The antibody Fv covered a largely helical face of the HTH-type transcriptional repressor AseR, where arginines and acidic residues lay among hydrophobic side chains, with loops along the edge. All structures and changes in binding came from computational prediction, and none was measured at the bench.

Target sequence: MDARSTVPEYEIDEPSAGFSPIVLFRALSDELRLITLLLIRRERELCVCELTEAFEVSQPKVSRHLAILRDTGLVATERRGQWVYYSINPDLPAWVLRVLDETAAHNEALIQSPLAKLGALAERSAPRCS

Starting heavy and light chains: VH: EVQLVESGGGLVQPKGSLKLSCAASGFTFDDYGMNWVRQAPGKGLEWVARIFSKELDYVTYYADSVKDRFTISRDDSQSMLYLQMNNLKTEDTAMYYCVRMDSSYWGQGTSVTVSS VL: DIQMTQSPASLSASVGETVTITCRASGNINNRLAWFQQKQGKSPQLLVYNANNLADGVPSRFSGSGSGTQYSLKINSLQPEDFGSYYCQHILNIPSTFGGGTKLEIK

Predicted complex (target, then binder):
Amino acid sequence: MDARSTVPEYEIDEPSAGFSPIVLFRALSDELRLITLLLIRRERELCVCELTEAFEVSQPKVSRHLAILRDTGLVATERRGQWVYYSINPDLPAWVLRVLDETAAHNEALIQSPLAKLGALAERSAPRCS
Amino acid sequence: EVQLVESGGGLVQPKGSLKLSCAASGFTFDDYGMNWVRQAPGKGLEWVARIFSKELDYVTYYADSVKDRFTISRDDSQSMLYLQMNNLKTEDTAMYYCVRMDSSYWGQGTSVTVSS
Amino acid sequence: DIQMTQSPASLSASVGETVTITCRASGNINNRLAWFQQKQGKSPQLLVYNANNLADGVPSRFSGSGSGTQYSLKINSLQPEDFGSYYCQHILNIPSTFGGGTKLEIK
Repeated sequence: MDARSTVPEYEIDEPSAGFSPIVLFRALSDELRLITLLLIRRERELCVCELTEAFEVSQPKVSRHLAILRDTGLVATERRGQWVYYSINPDLPAWVLRVLDETAAHNEALIQSPLAKLGALAERSAPRCS
Repeated sequence: EVQLVESGGGLVQPKGSLKLSCAASGFTFDDYGMNWVRQAPGKGLEWVARIFSKELDYVTYYADSVKDRFTISRDDSQSMLYLQMNNLKTEDTAMYYCVRMDSSYWGQGTSVTVSS
Repeated sequence: DIQMTQSPASLSASVGETVTITCRASGNINNRLAWFQQKQGKSPQLLVYNANNLADGVPSRFSGSGSGTQYSLKINSLQPEDFGSYYCQHILNIPSTFGGGTKLEIK
């Protein structure tokens, strides 16, 4: 018997399984989405334009991955004027947050370049998202 | 312009089956999860089922009231969302709405009546 | 699971009045709450997302507020087109439960 064949089905009425592991690991399996989550976790919140600048990729590509992350419930959004800010969903189960935190603790090199670009953006004294 | 158009509703007998469709346009359907939400006559809104995008492995969830009777599915090549409803009961009588997962866009609904 | 308790179930008011509808969650939902308006015979429309952000095209007389477990939708200076049903929804991973609704009727 394959142990993976006994994984419980994720139903809305299963309170102990409030977040699907399959959804989590599929979301994390893309490098851009993983780095995005780790950056947001560290910075507490980031907006679309900051992420676009940090990754130096097209805004449509960033927006596609943010839509996927929002659908998972891993991130929450807040519009402030013209900007949308993304934060880690504070209602995530502790085990999900631990996956993110353990990944960050053991893979600091993943976010070094985008962090440096965020730092450079802040030093320009211009609004990051304006 | 984003549009969601449901179809396939109608009158059906108890224990019967029906398949609802929702045609999506005006956005990149492949990138979004989708929901079905229903509203019984004179009643409030009830979430029915959810399906995630291909990138999230098409994971599905169902309300208890429809579990094992309803199946949500999608065809990304045609930008279509489906709800297969089996073993229908009179309490399944409702307007059924196709809803994008961010809740920003709702279809106009398709009516299902389960009556002998 | 988070239960959403919406009150009042119905409310009568006159054009020009200000009304408030409340929604209480059984646990902290950290502003992951949306408000919807449903006019007679039509599908629901998003009014407010993330507790206090107006959706595109929604008049500024609508406002959402709250935090933690307690949330409110306020409608200033009611207009004839504002009568109908209002729903809150907890927009978290699973389940995505709705409040029981509030029917806003003309007095």

Residues were numbered sequentially along each chain, without an antibody numbering scheme. At the start, the heavy chain supplied most of the contacts, reaching from target Val23 to Thr72, while the light chain touched the target near Thr77 and Asp91.

The first step, heavy-chain Tyr32Arg + light-chain Asn30Arg, raised predicted affinity. In CDR-H1, Tyr32 had rested on target Ala67, whereas the arginine formed a salt bridge with target Asp71, despite the nearby positive charge of target Arg70. In CDR-L1, position 30 stayed against target Asp91 and exchanged Pro90 for Pro93. The new charge pair was a plausible source of the gain, though neither replacement was tried alone. This design became the current lead.

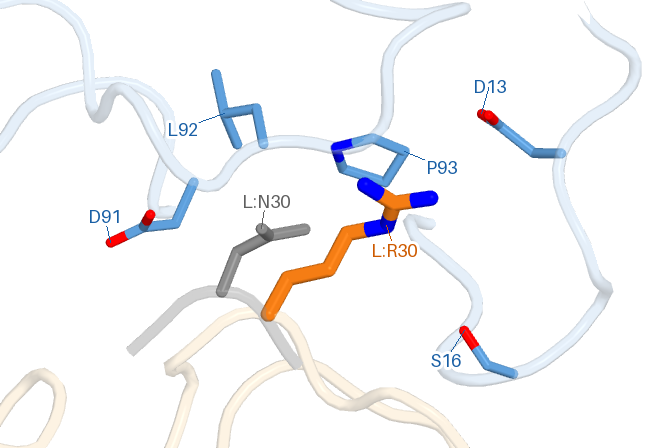
Light-chain Asn30Arg near target Asp91, Leu92 and Pro93, with the old binder laid onto the new pose, the old side chain gray, the new one orange and target residues blue. These views use one predicted model apiece and draw its polar contacts as dashes; only those that persist from model to model count as bonds in the text.

Heavy-chain Arg32Gly + heavy-chain Asp57Tyr + light-chain Tyr49Thr was predicted to bind far more weakly. Glycine had no side chain to pair with target Asp71. In CDR-H2, Tyr57 still lay against target Arg26 but lacked the aspartate's salt bridge, and light-chain framework position 49 lost its faint contact with target Thr77. New contacts elsewhere with target Arg26 and Ser20 apparently could not make up for the lost charge pairs, and the variant was dropped.

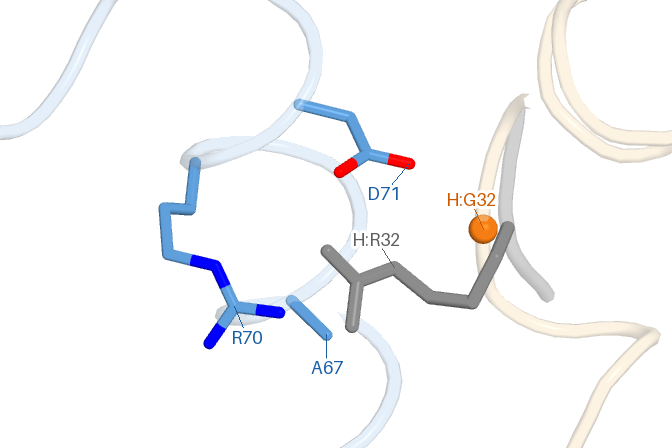
Heavy-chain Arg32Gly beside target Ala67, Arg70 and Asp71.

With heavy-chain Arg32Met + heavy-chain Met101Lys + light-chain Leu92His, predicted affinity fell sharply. In the current lead, heavy-chain Arg32 and CDR-H3 Met101 both met target Asp71, and light-chain Leu92 lay against target Gly73. The variant could not be placed reliably on the target, so there were no new contacts to explain the result. A lysine at 101 offered no evident rescue for the missing arginine.

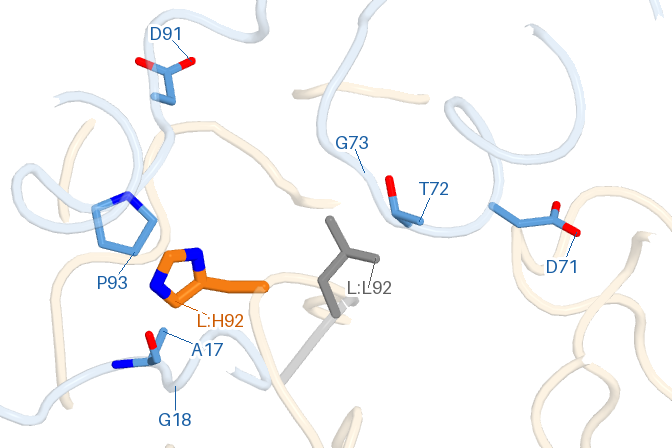
Light-chain Leu92His near target Thr72 and Gly73, with the variant laid onto the earlier design's pose.

Heavy-chain Glu55Asp + light-chain Asn53Lys left predicted affinity essentially unchanged. Glu55, in CDR-H2, had paired with target Arg33 and leaned on Ile68. The shorter aspartate did the same, also bridged to target Arg64, and sat clear of the like-charged target Asp30. Light-chain position 53 made no lasting contact in either design. Either acid seemed to suit this basic patch, and the current lead was retained.

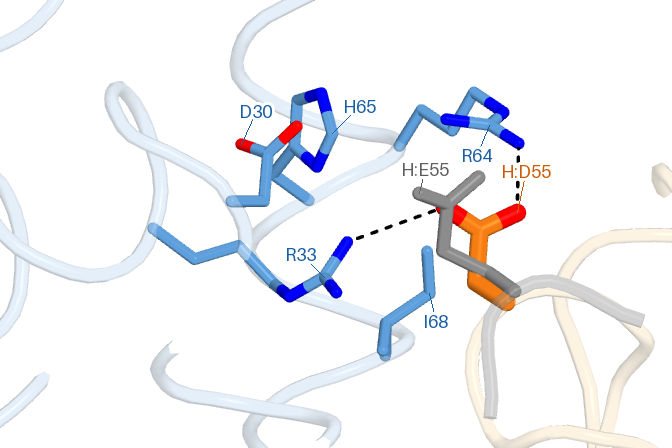
Heavy-chain Glu55Asp among target Asp30, Arg33, Arg64 and Ile68.

The next step combined heavy-chain Glu55Asp + heavy-chain Asp57Gly + light-chain Ile94Tyr, and the design was predicted to bind more tightly. Asp55 again bridged target Arg33 and Arg64, now with a backbone hydrogen bond to Arg26, although target Asp30 remained close. Gly57 gave up the salt bridge to target Arg26. In CDR-L3, the broad ring of Tyr94 settled against target Gly18 and Ser20, which isoleucine had only grazed, and light-chain Leu92 reached target Ala17.

Since Glu55Asp had brought no gain in the previous combination, better loop packing or the backbone freedom of glycine seemed likelier explanations. All three replacements were carried forward.

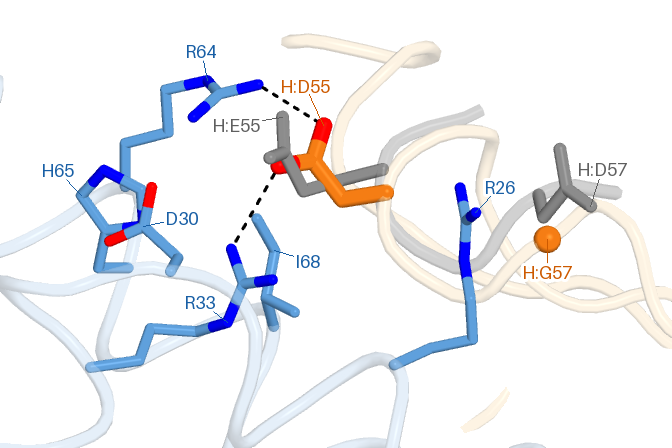
Heavy-chain Glu55Asp and Asp57Gly near target Arg26, Arg33, Arg64 and Ile68.

Heavy-chain Asp55Trp + light-chain Asn28Arg + light-chain Asn31Lys was expected to reduce affinity. Tryptophan lay against target Arg64 and Ile68 but could not replace the aspartate's salt bridges, and heavy-chain Asp31 also lost its bridge to Arg64. Light-chain Arg28 gained a salt bridge to target Glu14 and backbone hydrogen bonds with Pro15 and Ala17, while Lys31, like the asparagine, simply touched target Asp91. Gains at the edge seemed insufficient to offset the losses at the basic patch, so the current lead stood.

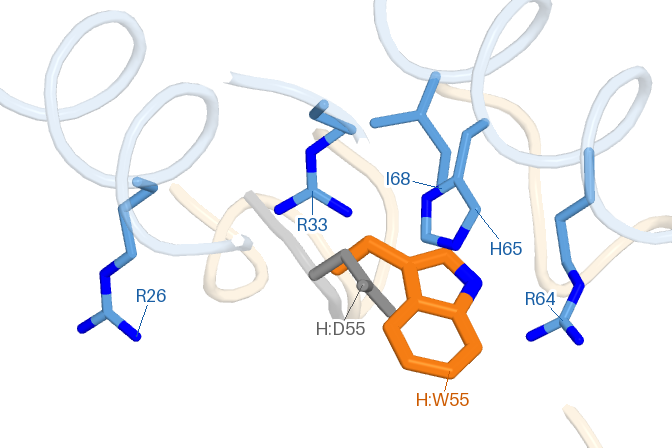
Heavy-chain Asp55Trp beside target Arg33, Arg64 and Ile68.

For light-chain Arg30Trp + light-chain Pro95Tyr, predicted affinity was higher. Arg30 had rested only on target Asp91. Tryptophan spanned the target's loops, contacting Gly18 and Phe19 on one side and Asp91 and Pro93 on the other, with a backbone hydrogen bond to Asn89. In CDR-L3, Tyr95 reached target Ser16, where proline had made no stable contact.

Light-chain Arg32 also gained a hydrogen bond to the target Arg70 backbone, while light-chain Asn31 left target Asp91. Large rings probably suited this surface by covering exposed backbone and nonpolar side chains. The variant became the current lead.

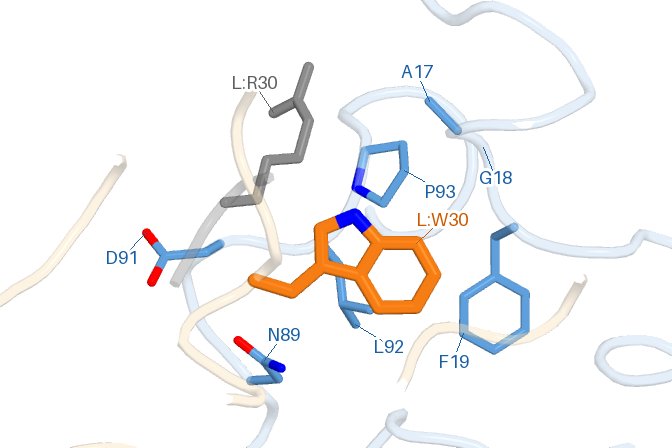
Light-chain Arg30Trp among target Gly18, Phe19, Asn89, Asp91 and Pro93.

Heavy-chain Asp31Thr + heavy-chain Gly33Ser + light-chain Arg32Tyr lowered predicted affinity. Thr31 still touched target Arg64 but could not form a salt bridge. Ser33 kept the backbone hydrogen bond to target Asp71 and added some packing. Light-chain Tyr32 exchanged the hydrogen bond to the target Arg70 backbone for bonds to Gly73 and Asn89. The lost charge pair was a reasonable suspect, though its share could not be separated, and nothing was kept.

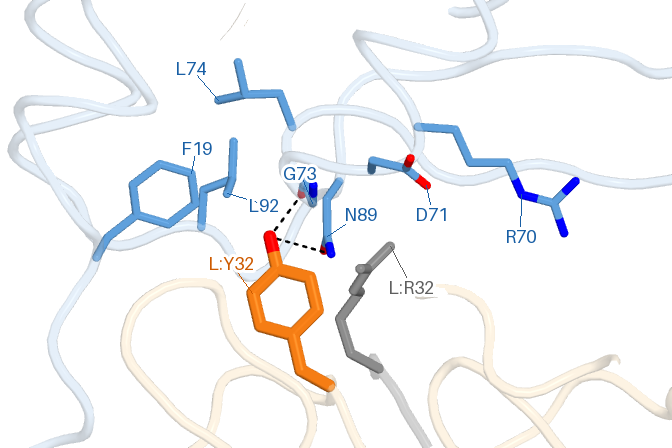
Light-chain Arg32Tyr near target Arg70, Gly73 and Asn89.

The variant carrying heavy-chain Asp55Gln + light-chain Trp30Tyr + light-chain Asn50Ser was predicted to bind more weakly than the current lead. Neutral glutamine offered target Arg33 a hydrogen bond, but the salt bridges to Arg33 and Arg64 disappeared. Tyr30 stayed with the target's Asn89 to Pro93 loop and no longer reached Gly18 or Phe19. Ser50 lost a marginal contact with target Thr77. Both the missing charge and the smaller ring may have contributed.

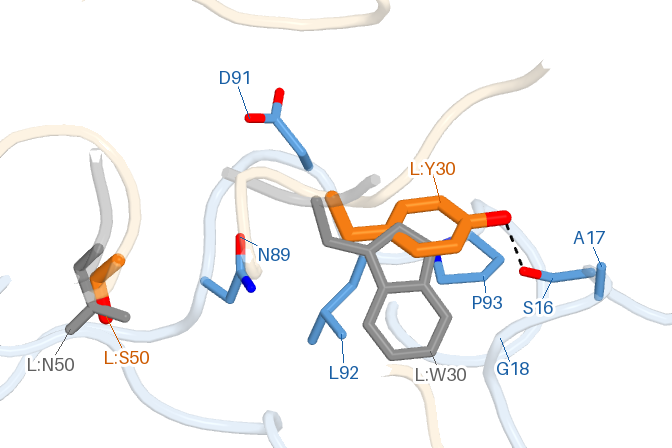
The light-chain Trp30Tyr + Asn50Ser variant, shown around target Gly18, Asn89, Asp91 and Pro93.

At the following step, heavy-chain Arg32Gln + heavy-chain Asp55Gln produced a large drop in predicted affinity. Gln55 again hydrogen-bonded to target Arg33, and Gln32 merely brushed target Ala67 and Asp71. Both positions remained polar but lost their salt bridges. The drop exceeded that of the previous Asp55Gln variant, which suggested that the charge of heavy-chain Arg32 mattered in its own right. The current lead was unchanged.

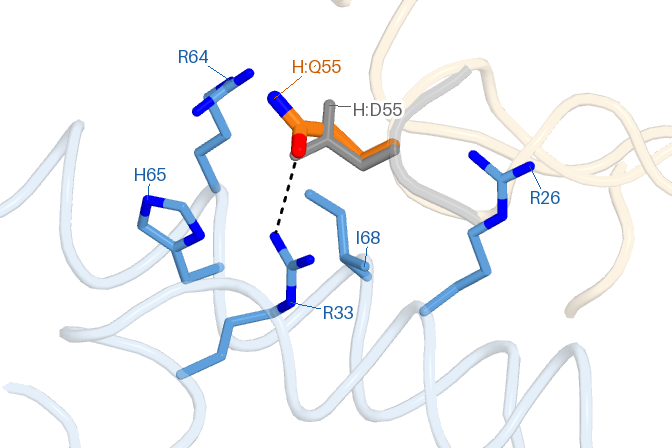
Heavy-chain Asp55Gln near target Arg33, Arg64 and Ile68.

Light-chain Asn50Thr + light-chain Leu92Ile made no appreciable difference to predicted affinity. Thr50 lost the slight contact with target Thr77, and Ile92, much like leucine, only skimmed the target near Ala17. Light-chain Trp30 slipped off target Gly18 and Phe19, while light-chain Arg32 gained a hydrogen bond to the target Asp91 backbone. These peripheral positions appeared to tolerate conservative replacements, and the reach of Trp30 was apparently not indispensable. Neither replacement was adopted.

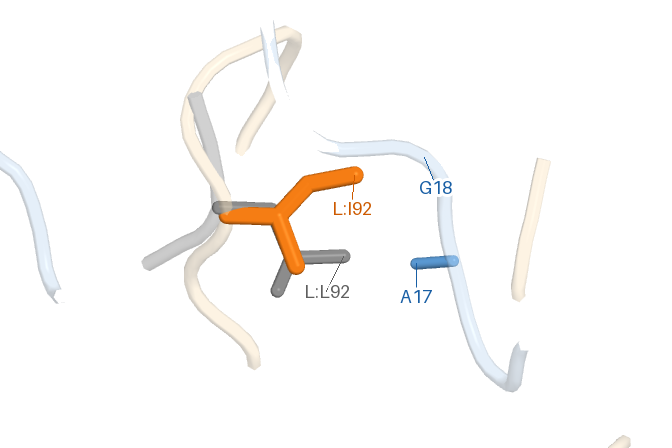
Light-chain Leu92Ile beside target Ala17 and Gly18.

Predicted affinity was lower for heavy-chain Leu56Val + light-chain Asn93His. Leu56 had nestled among target Arg26, Ala27, Ile68 and Thr72, and the shorter valine touched only Val23 and Thr72. His93 preserved the asparagine's hydrogen bonds to the target Ser20 and Thr72 backbones and added contacts with Gly18 and Val23. Poorer filling of the space between the helices was the likelier cause, although some other light-chain contacts also shifted. The variant was set aside.

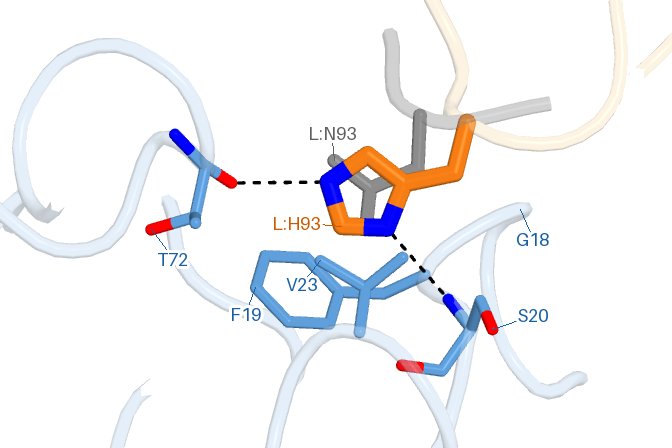
Light-chain Asn93His near target Gly18, Phe19, Ser20, Val23 and Thr72.

Heavy-chain Asp55Tyr + light-chain Asp56Ser was expected to reduce affinity. As with tryptophan, the ring at 55 lay against target Arg64 and Ile68 without forming salt bridges, and heavy-chain Asp31 again lost its bridge to Arg64. In CDR-L2, Ser56 gave up the aspartate's salt bridge to target Arg79. Removing acids that faced arginines plausibly explained the result, and the current lead stayed.

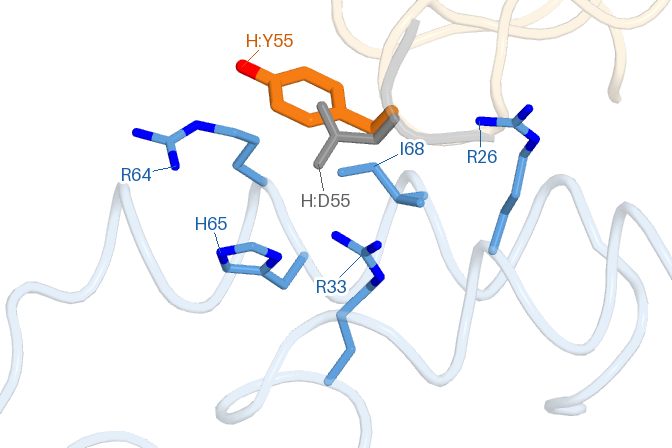
Heavy-chain Asp55Tyr beside target Arg33, Arg64 and Ile68.

Heavy-chain Gly57Gln + heavy-chain Val59Met was predicted to bind much more weakly. Gln57 hydrogen-bonded to target Arg26, which glycine had scarcely touched, and Met59 extended beyond valine's contact with target Ile22 to Val23 and Arg26. However, the whole pose moved, breaking the hydrogen bond from heavy-chain Tyr61 to target Ser20 and light-chain contacts with target Ala17 and Phe19. The longer side chains may have crowded this part of the interface, and they were not kept.

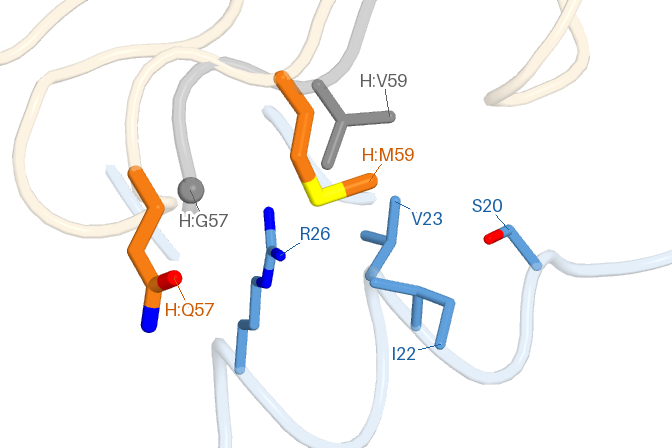
Heavy-chain Gly57Gln and Val59Met near target Ile22, Val23 and Arg26.

The best design overall came from the seventh step. It carried heavy-chain Tyr32Arg + Glu55Asp + Asp57Gly and light-chain Asn30Trp + Ile94Tyr + Pro95Tyr. Its interface was modelled with confidence, and its predicted affinity was far higher than at the start.

Final heavy and light chains: VH: EVQLVESGGGLVQPKGSLKLSCAASGFTFDDRGMNWVRQAPGKGLEWVARIFSKDLGYVTYYADSVKDRFTISRDDSQSMLYLQMNNLKTEDTAMYYCVRMDSSYWGQGTSVTVSS VL: DIQMTQSPASLSASVGETVTITCRASGNIWNRLAWFQQKQGKSPQLLVYNANNLADGVPSRFSGSGSGTQYSLKINSLQPEDFGSYYCQHILNYYSTFGGGTKLEIK

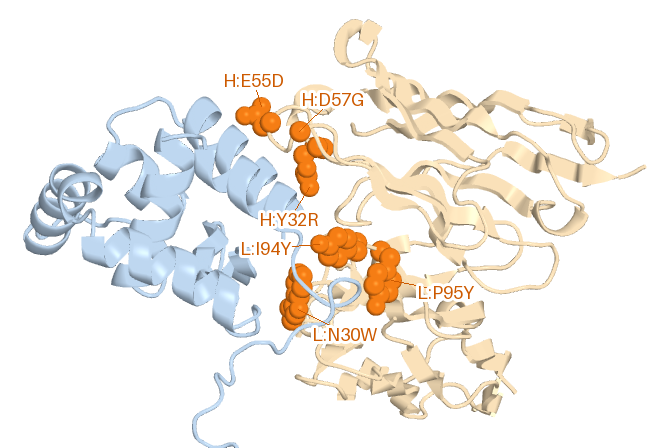
The whole final complex, with the target pale blue, the binder pale orange and side chains that differ from the start as orange spheres.

Because replacements were always made together, the preferences at single positions remained inferences. On the helical face, the predictions favored complementary charges: arginine at heavy-chain 32 for target Asp71, an acid at heavy-chain 55 for Arg33 and Arg64, and aspartate at heavy-chain 31 for Arg64. Light-chain Asp56 similarly matched target Arg79. They also favored leucine at heavy-chain 56 to fill the space by target Ala27 and Ile68, and aromatic rings at light-chain 30, 94 and 95 to cover the loops around target Ser16 to Ser20 and Asp91 to Pro93. The changes to avoid, by these predictions, were neutralizing the paired charges, shortening heavy-chain Leu56, and adding bulk at heavy-chain 57 and 59, even when the new side chains made extra contacts.